Student: Which surface of the target does this antibody Fv cover? The target is a TIGR03668 family PPOX class F420-dependent oxidoreductase from Actinomycetota.

Target sequence: MGQSASVAELPPWARTLLERSRVARLGMVDDEGGPRVLPITYAMADGALVTAVDHKRKQTPPDRLARVRWLRARPRAALTVDRYEEDWTELGWVQAIGRVTILDAADAAGAIAALRSRYPQYRDRAPAGPVLLLEPDRVLWWRA

Starting design: VH: EVQLVESGGGLVQPGGSLRLSCAASGYTFSKSRIHWVRQAPGKGLEWVGYNLPSLGVINYNEKFKGRFTISSDKSKNTAYLQMNSLRAEDTAVYYCSRSGTGFYLDYWGQGTLVTVSS VL: DIQMTQSPSSLSASVGDRVTITCRASQAIYDKLAWYQQKPGKAPKLLIYSASNLHTGVPSRFSGSGSGTDFTLTISSLQPEDFATYYCQETFSDPFTFGQGTKVEIK

Backbone model:
Amino acid sequence: MGQSASVAELPPWARTLLERSRVARLGMVDDEGGPRVLPITYAMADGALVTAVDHKRKQTPPDRLARVRWLRARPRAALTVDRYEEDWTELGWVQAIGRVTILDAADAAGAIAALRSRYPQYRDRAPAGPVLLLEPDRVLWWRA
Amino acid sequence: EVQLVESGGGLVQPGGSLRLSCAASGYTFSKSRIHWVRQAPGKGLEWVGYNLPSLGVINYNEKFKGRFTISSDKSKNTAYLQMNSLRAEDTAVYYCSRSGTGFYLDYWGQGTLVTVSS
Amino acid sequence: DIQMTQSPSSLSASVGDRVTITCRASQAIYDKLAWYQQKPGKAPKLLIYSASNLHTGVPSRFSGSGSGTDFTLTISSLQPEDFATYYCQETFSDPFTFGQGTKVEIK
């Protein structure tokens, strides 16, 4: 079990897990002070973790629209990635905790570029909604 | 020896445009935020926005978005504030300032005066 | 947007007095508050960050306290060079708003 103030000090296995995972879990606090955890696509960019919200799509679930409101009110979140294996000696996870900045996609070119680099779906159609920029101030990791 | 130096202020007519510059030195330019903050004569401080060059991030106070454009040139260690459709109420001293991830403004330039008057 | 209300708008005090300036946020901002000093004709200067941390080079007579919505800047023994206007700023959520300022005059 380890921790640091930034992603820069991650051991190689933990950095690989964070850089290679395709989905993370983003935890935040809702309007009632309750926990919410949502699956996200994400990318690393210059020590930050970035994800995009497309609030302009009509079929977007209500909690996806609400996450922007929640993070404006309480701009702190936790991002977790993990590895599950049936051989439990191979388990591990990484969690990054920090401040979230909400940006229009047009104002976050580097974040959009990082997401397009990782996901072919974003190369075909760039995210139109806001970008969530998570800048960690606490990073935790564990492996069996 | 962080230094920030604003320039480009002056007198401009309503409806006009002006570009301010903030030349930065003494730190890694791309890794810190450069904020723009203004102060009308005899008034308080008002946050305009910032640029984080390493990520191509720009964050605006919605009040100014559309009329003002924030940018930077990493090769010149310089941030810019392009102000369009200027109004009398935009008359102010414009400062640039630096922050990290805590968003407190630890170094400030001396400011450049913009006067919008017919 | 978060509104920051400073109190008082101005005050007069003698050298050696203890001076207290308050700042109230319209919503909880935890400890995400900075204090600045501005002298006439000069740029603001950071005094306190994260509500209570003294910035490098700032005299120890300055201190900050508070969390949530109510914050205080204290000058324990006012000096002639402390004649200035003081601003709080929330560093919690954009737009990062400033209080309206408190002018401190030396008697």

Tutor: It covers several strands and their neighboring loops, where acidic side chains and arginines lie beside nonpolar alanines and leucines. All structures and binding effects here are computed, not measured. Numbering runs sequentially along each chain. CDR-H2 lies against target Ala45, Asp46 and the stretch from Leu103 to Gly110, while CDR-H3 and CDR-L3 meet at target Arg99.

Student: Step 1 is VH Phe103Tyr + VL Thr91Val + VL Ser93Ala. Phe103 rests against target Arg99, the Thr91 backbone hydrogen-bonds to it, and Ser93 only grazes it and target Arg72. What happens?

Tutor: Predicted affinity is higher, and this design becomes the incumbent, the best so far, on which further changes are made. VH Tyr103 still meets target Arg99 and adds packing and a hydrogen bond with target Glu135. VL Val91 keeps the backbone bond, and VL Ala93 makes only light contact. The new hydroxyl plausibly suits this polar patch, but the credit belongs to the changes jointly.

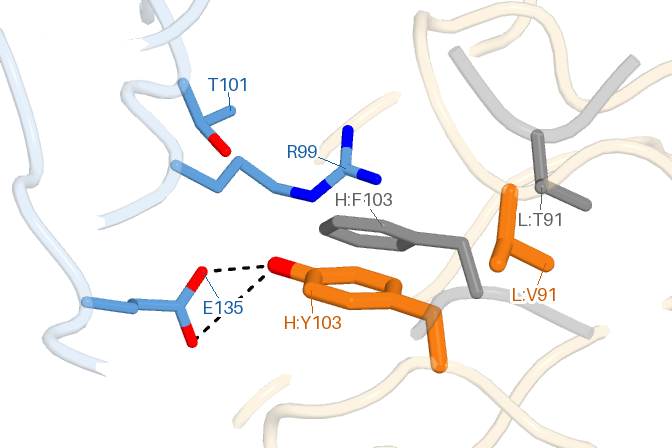
VH Phe103Tyr + VL Thr91Val near target Arg99, Thr101 and Glu135, with old side chains gray, new ones orange and target residues blue. These views use one predicted model apiece and draw its polar contacts as dashes; a bond that most other predictions lack is treated as absent in the text.

Student: Step 2 is VH Gly56Glu + VH Thr101Lys. Gly56 shares a backbone hydrogen bond with target Ala109, and VH Thr101 just brushes target Glu135.

Tutor: Predicted binding is improved, and both changes carry forward. VH Glu56 keeps the backbone bond and now packs against Ala109. VH Lys101 hydrogen-bonds to the backbone of target Pro136, and VH Tyr103 gains a bond to target Thr101. Longer side chains seem to reach unused surface, though either change could be responsible.

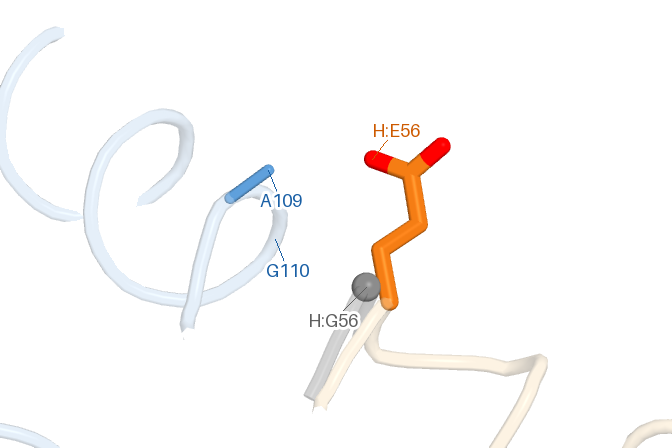
VH Gly56Glu beside target Ala109 and Gly110.

Student: What about step 3, VH Ser54Lys? The serine hydrogen-bonds to target Asp46.

Tutor: Predicted binding is essentially unchanged, so the incumbent stays. Lys54 lies against Asp46, but VH Lys31 loses its salt bridge there, and VL Val91 its bond to target Arg99. The lysines may compete for the same carboxylate.

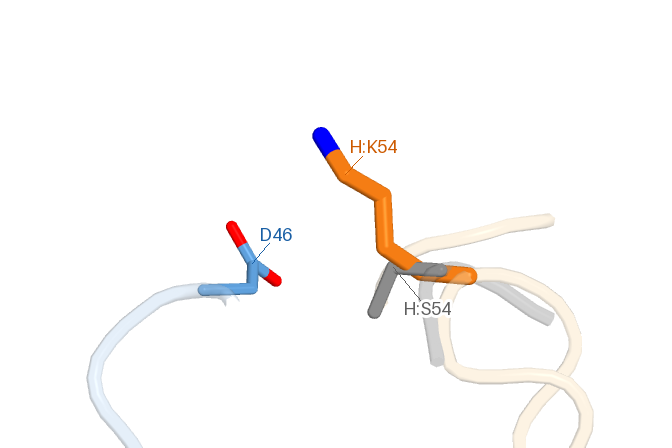
VH Ser54Lys beside target Asp46.

Student: Step 4 is VL Phe92Gly. The ring sits against target Pro75, and the backbone bonds to target Arg99.

Tutor: It scores about level with the incumbent and is not kept. Gly92 only skims those residues, and VH Tyr103 loses its bond to target Thr101. The ring's packing apparently contributes little overall.

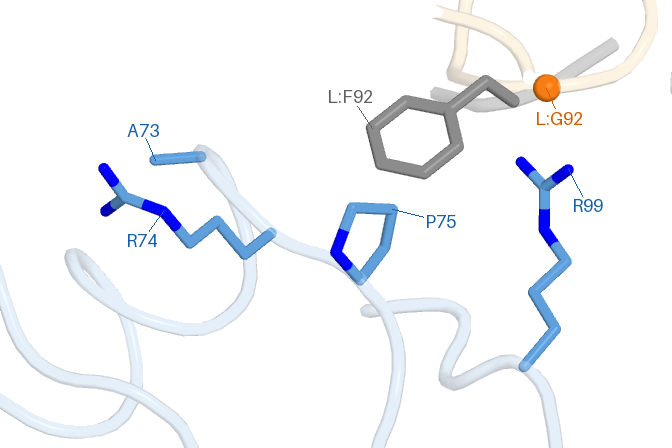
VL Phe92Gly with target Ala73, Arg74, Pro75 and Arg99.

Student: Step 5, VH Lys31Ser, replaces the lysine that forms a salt bridge with target Asp46. How does it fare?

Tutor: The predicted effect is neutral, and Lys31 remains. Ser31 has no lasting contact with the target. Exposed salt bridges often yield little because water solvates the separate charges well, which may apply here.

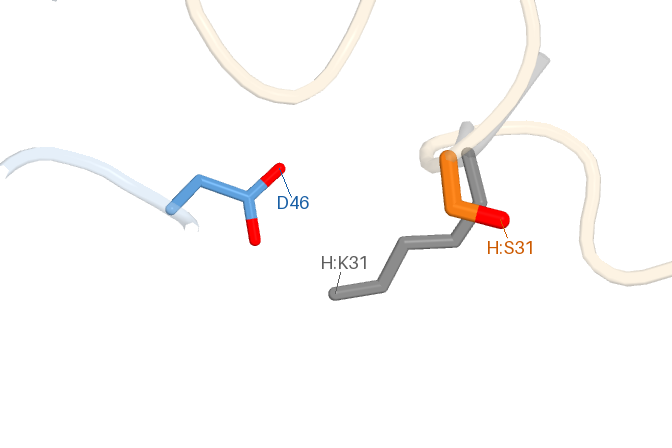
VH Lys31Ser near target Asp46.

Student: Step 6 is VH Ser54Pro + VH Glu56Trp + VH Asn59His. Ser54 bonds to target Asp46, Glu56 has its packing and backbone bond with target Ala109, and Asn59 leans on target Leu103.

Tutor: Predicted affinity is far lower, and the incumbent stands. Pro54 touches Asp46 without the hydrogen bond, and the VH Lys31 salt bridge goes. Trp56 loses the backbone bond and only grazes target Asp107 through Gly110, while His59 contacts target Thr101 and Leu103. A rigid proline and a bulky tryptophan may disturb the fit of CDR-H2, but no single change can be blamed.

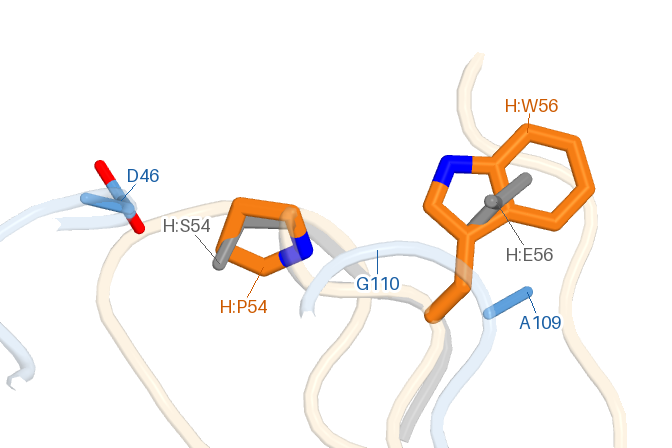
VH Ser54Pro + VH Glu56Trp with target Asp46, Ala109 and Gly110.

Student: In step 7, VH Arg33Tyr replaces a salt-bridge partner of target Glu135.

Tutor: Predicted affinity is about the same, so Arg33 stays. Tyr33 packs against Glu135 and hydrogen-bonds to it, while the bonds from VH Tyr103 to target Thr101 and from VL Val91 to target Arg99 disappear. A neutral donor seems able to stand in for the charge.

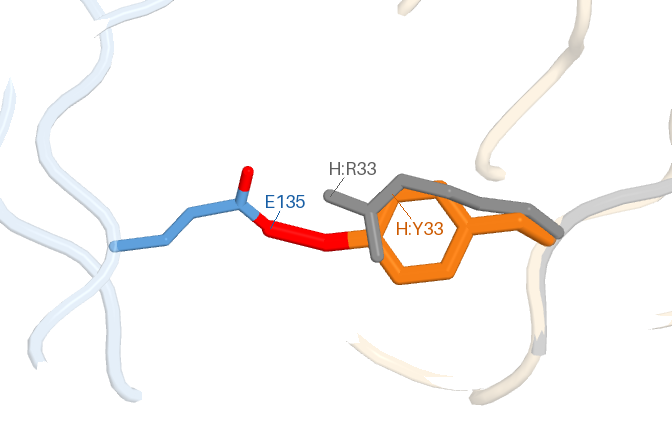
VH Arg33Tyr beside target Glu135.

Student: And step 8, VL Val91Leu? The valine bonds to target Arg99 through its backbone.

Tutor: Predicted binding hardly moves, and the incumbent is retained. Leu91 has only glancing contact with Arg99, suggesting that this bond is dispensable.

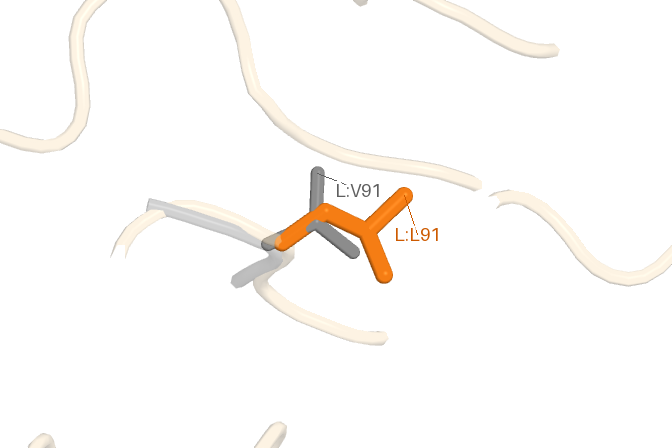
VL Val91Leu, with no target residue near enough to be drawn.

Student: Step 9 is VH Leu55Val. The leucine nestles against target Ala45 and Asp46, and its backbone bonds to that of target Gly110.

Tutor: Predicted binding is reduced, so Leu55 stays. Val55 loses the backbone bond and sits only loosely by those residues and target Ala111 and Leu133. New packing by VH Ser54 on Asp46 and VH Glu56 on Gly110 does not compensate. Valine is shorter and branches closer to the backbone, so it probably cannot fill this largely nonpolar spot as leucine does.

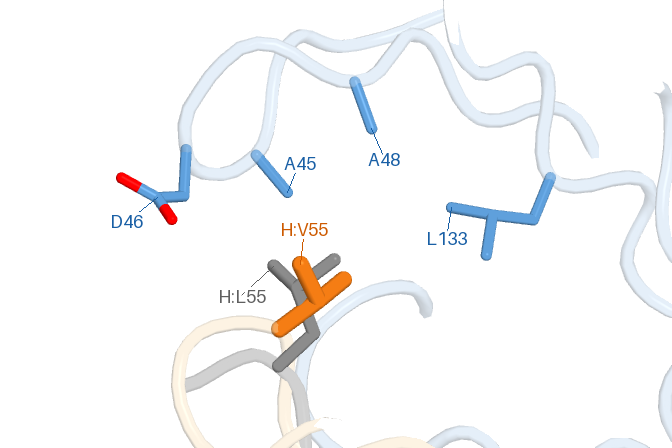
VH Leu55Val among target Ala45, Asp46, Ala48 and Leu133.

Student: Step 10 is VH Tyr50His + VH Leu52Gly + VL Tyr30Phe. Tyr50 brushes target Thr101, Leu52 brushes target Glu135, and Tyr30 has no consistent contact.

Tutor: It scores far below the incumbent and is dropped. The predictions cannot place this variant reliably on the target, so contacts do not explain the result. Perhaps the old VH residues support the shape of CDR-H2, but the changes are not separated.

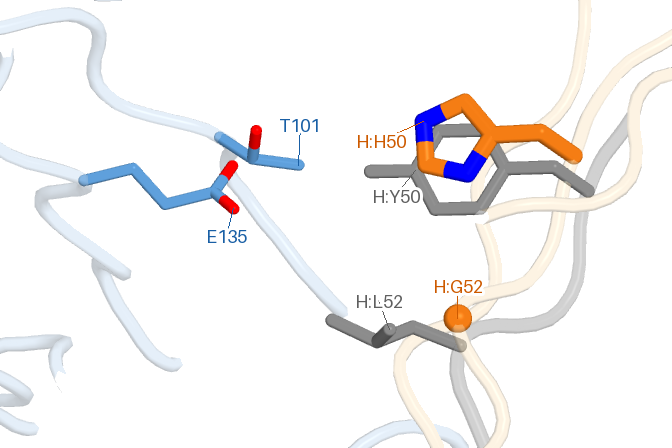
VH Tyr50His + VH Leu52Gly with target Thr101 and Glu135.

Student: Step 11 is VH Ser54Lys + VH Glu56Leu + VL Phe92Tyr. On the target, Ser54 bonds to Asp46, Glu56 holds Ala109, and Phe92 meets Pro75 and Arg99.

Tutor: The predicted effect is roughly nil, and none is kept. Lys54 forms a salt bridge with Asp46 as VH Lys31 loses its own, again suggesting competition. Leu56 and Tyr92 reproduce the old contacts, though VL Val91 loses its bond to Arg99. VH position 56 seems not to require a negative charge.

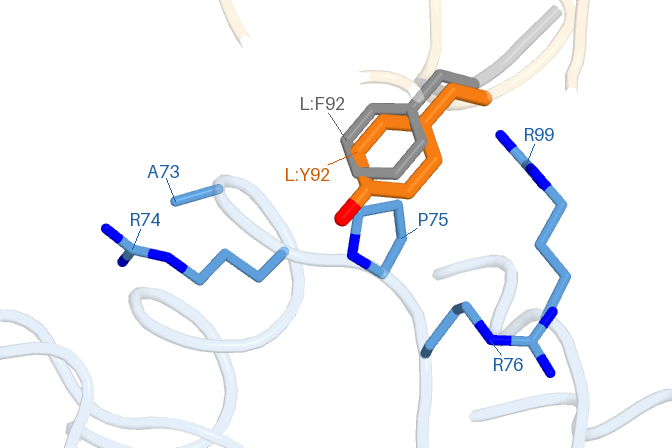
VL Phe92Tyr with target Ala73, Arg74, Pro75, Arg76 and Arg99.

Student: What does step 12, VL Phe96Leu, do? The ring lies against target Arg99.

Tutor: The predicted effect is positive, making this the new incumbent. Leu96 scarcely touches Arg99, so its contacts do not account for the gain. One possibility is that a smaller side chain gives the arginine room to settle among its polar partners.

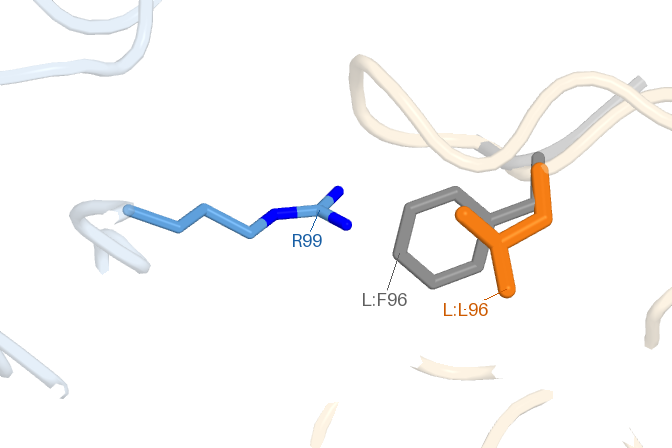
VL Phe96Leu beside target Arg99.

Student: Step 13 is VH Tyr103Gly + VL Phe92Ser. Tyr103 presses on target Arg99 and bonds to target Thr101, while Phe92 covers target Pro75.

Tutor: Predicted affinity is lower, and both changes are discarded. Gly103 makes no stable contact, and Ser92 only skims Pro75 and Arg99. VH Lys101 loses its bond to target Pro136 and VH Ile58 its packing on target Asp107, although VH Ser54 gains packing on target Asp46. Removing the VL ring alone is neutral in step 4, on an earlier incumbent, so losing the tyrosine is the likelier cause, though unproven.

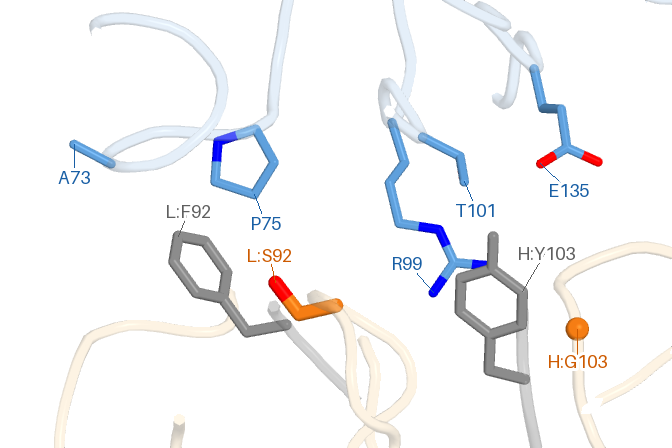
VH Tyr103Gly + VL Phe92Ser with target Ala73, Pro75, Arg99, Thr101 and Glu135.

Student: Step 14 is VL Val91Gly, at the valine whose backbone bonds to target Arg99.

Tutor: Predicted binding is about unchanged, and Val91 stays. Gly91 barely reaches Arg99. VH Tyr103 trades its bond to target Thr101 for packing on target Glu135, and VL Tyr30 now meets target Arg76. These shifts may offset one another.

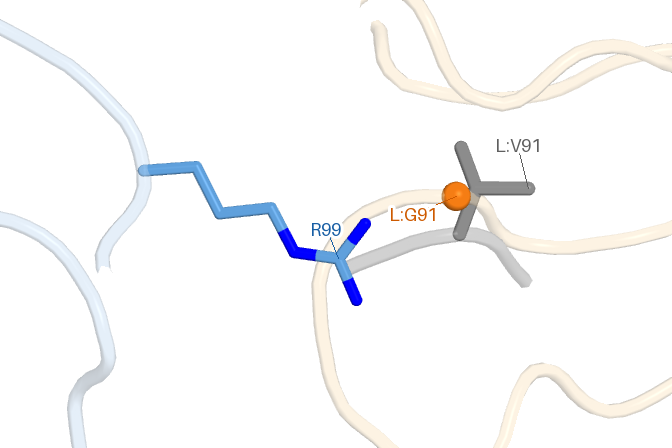
VL Val91Gly near target Arg99.

Student: Which design comes out best overall?

Tutor: The incumbent from step 12, which scores far above the start and has a confidently predicted interface. It carries VH Gly56Glu + VH Thr101Lys + VH Phe103Tyr + VL Thr91Val + VL Ser93Ala + VL Phe96Leu.

Final design: VH: EVQLVESGGGLVQPGGSLRLSCAASGYTFSKSRIHWVRQAPGKGLEWVGYNLPSLEVINYNEKFKGRFTISSDKSKNTAYLQMNSLRAEDTAVYYCSRSGKGYYLDYWGQGTLVTVSS VL: DIQMTQSPSSLSASVGDRVTITCRASQAIYDKLAWYQQKPGKAPKLLIYSASNLHTGVPSRFSGSGSGTDFTLTISSLQPEDFATYYCQEVFADPLTFGQGTKVEIK

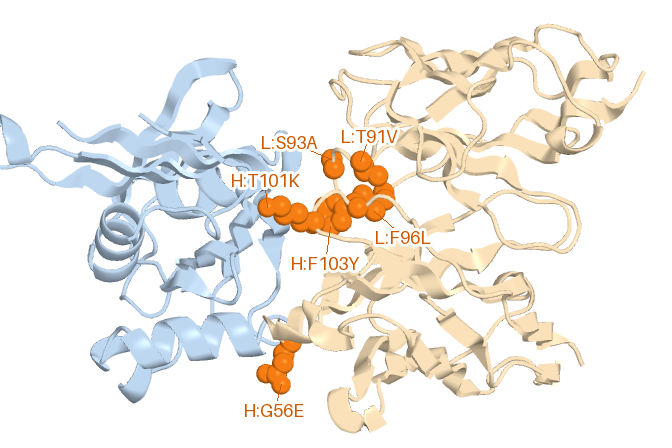
The whole final complex, with the target pale blue, the binder pale orange and side chains that differ from the start as orange spheres.

Student: So what does this target want from a binder?

Tutor: The predictions favor a closely fitted CDR-H2, with the backbones of VH residues 55, 56 and 58 bonding to target Gly110, Ala109 and Asp107. Leucine is preferred to valine at VH 55, and glutamate or leucine can pack at VH 56. Nearby, VH Val57 and Asn59 cover target Leu103, and VH Lys65 pairs with target Asp104 and Asp107.

In CDR-H3 they favor long hydrogen-bond donors, though each arrives alongside other changes: VH Lys101 reaches the target backbone at Ala5 and Pro136, and VH Tyr103 spans target Arg99 and Thr101. Arg99 also pairs with VL Asp94, and beside it leucine is favored over phenylalanine at VL 96.

VH 31, 33 and 54 and VL 91 and 92 tolerate the single changes tried, and extra positive charge near target Asp46 brings no predicted gain. The predictions argue against shortening VH Leu55, stripping the rings from VH 103 and VL 92 together, and the combinations that bring proline and tryptophan, or histidine and glycine, into CDR-H2.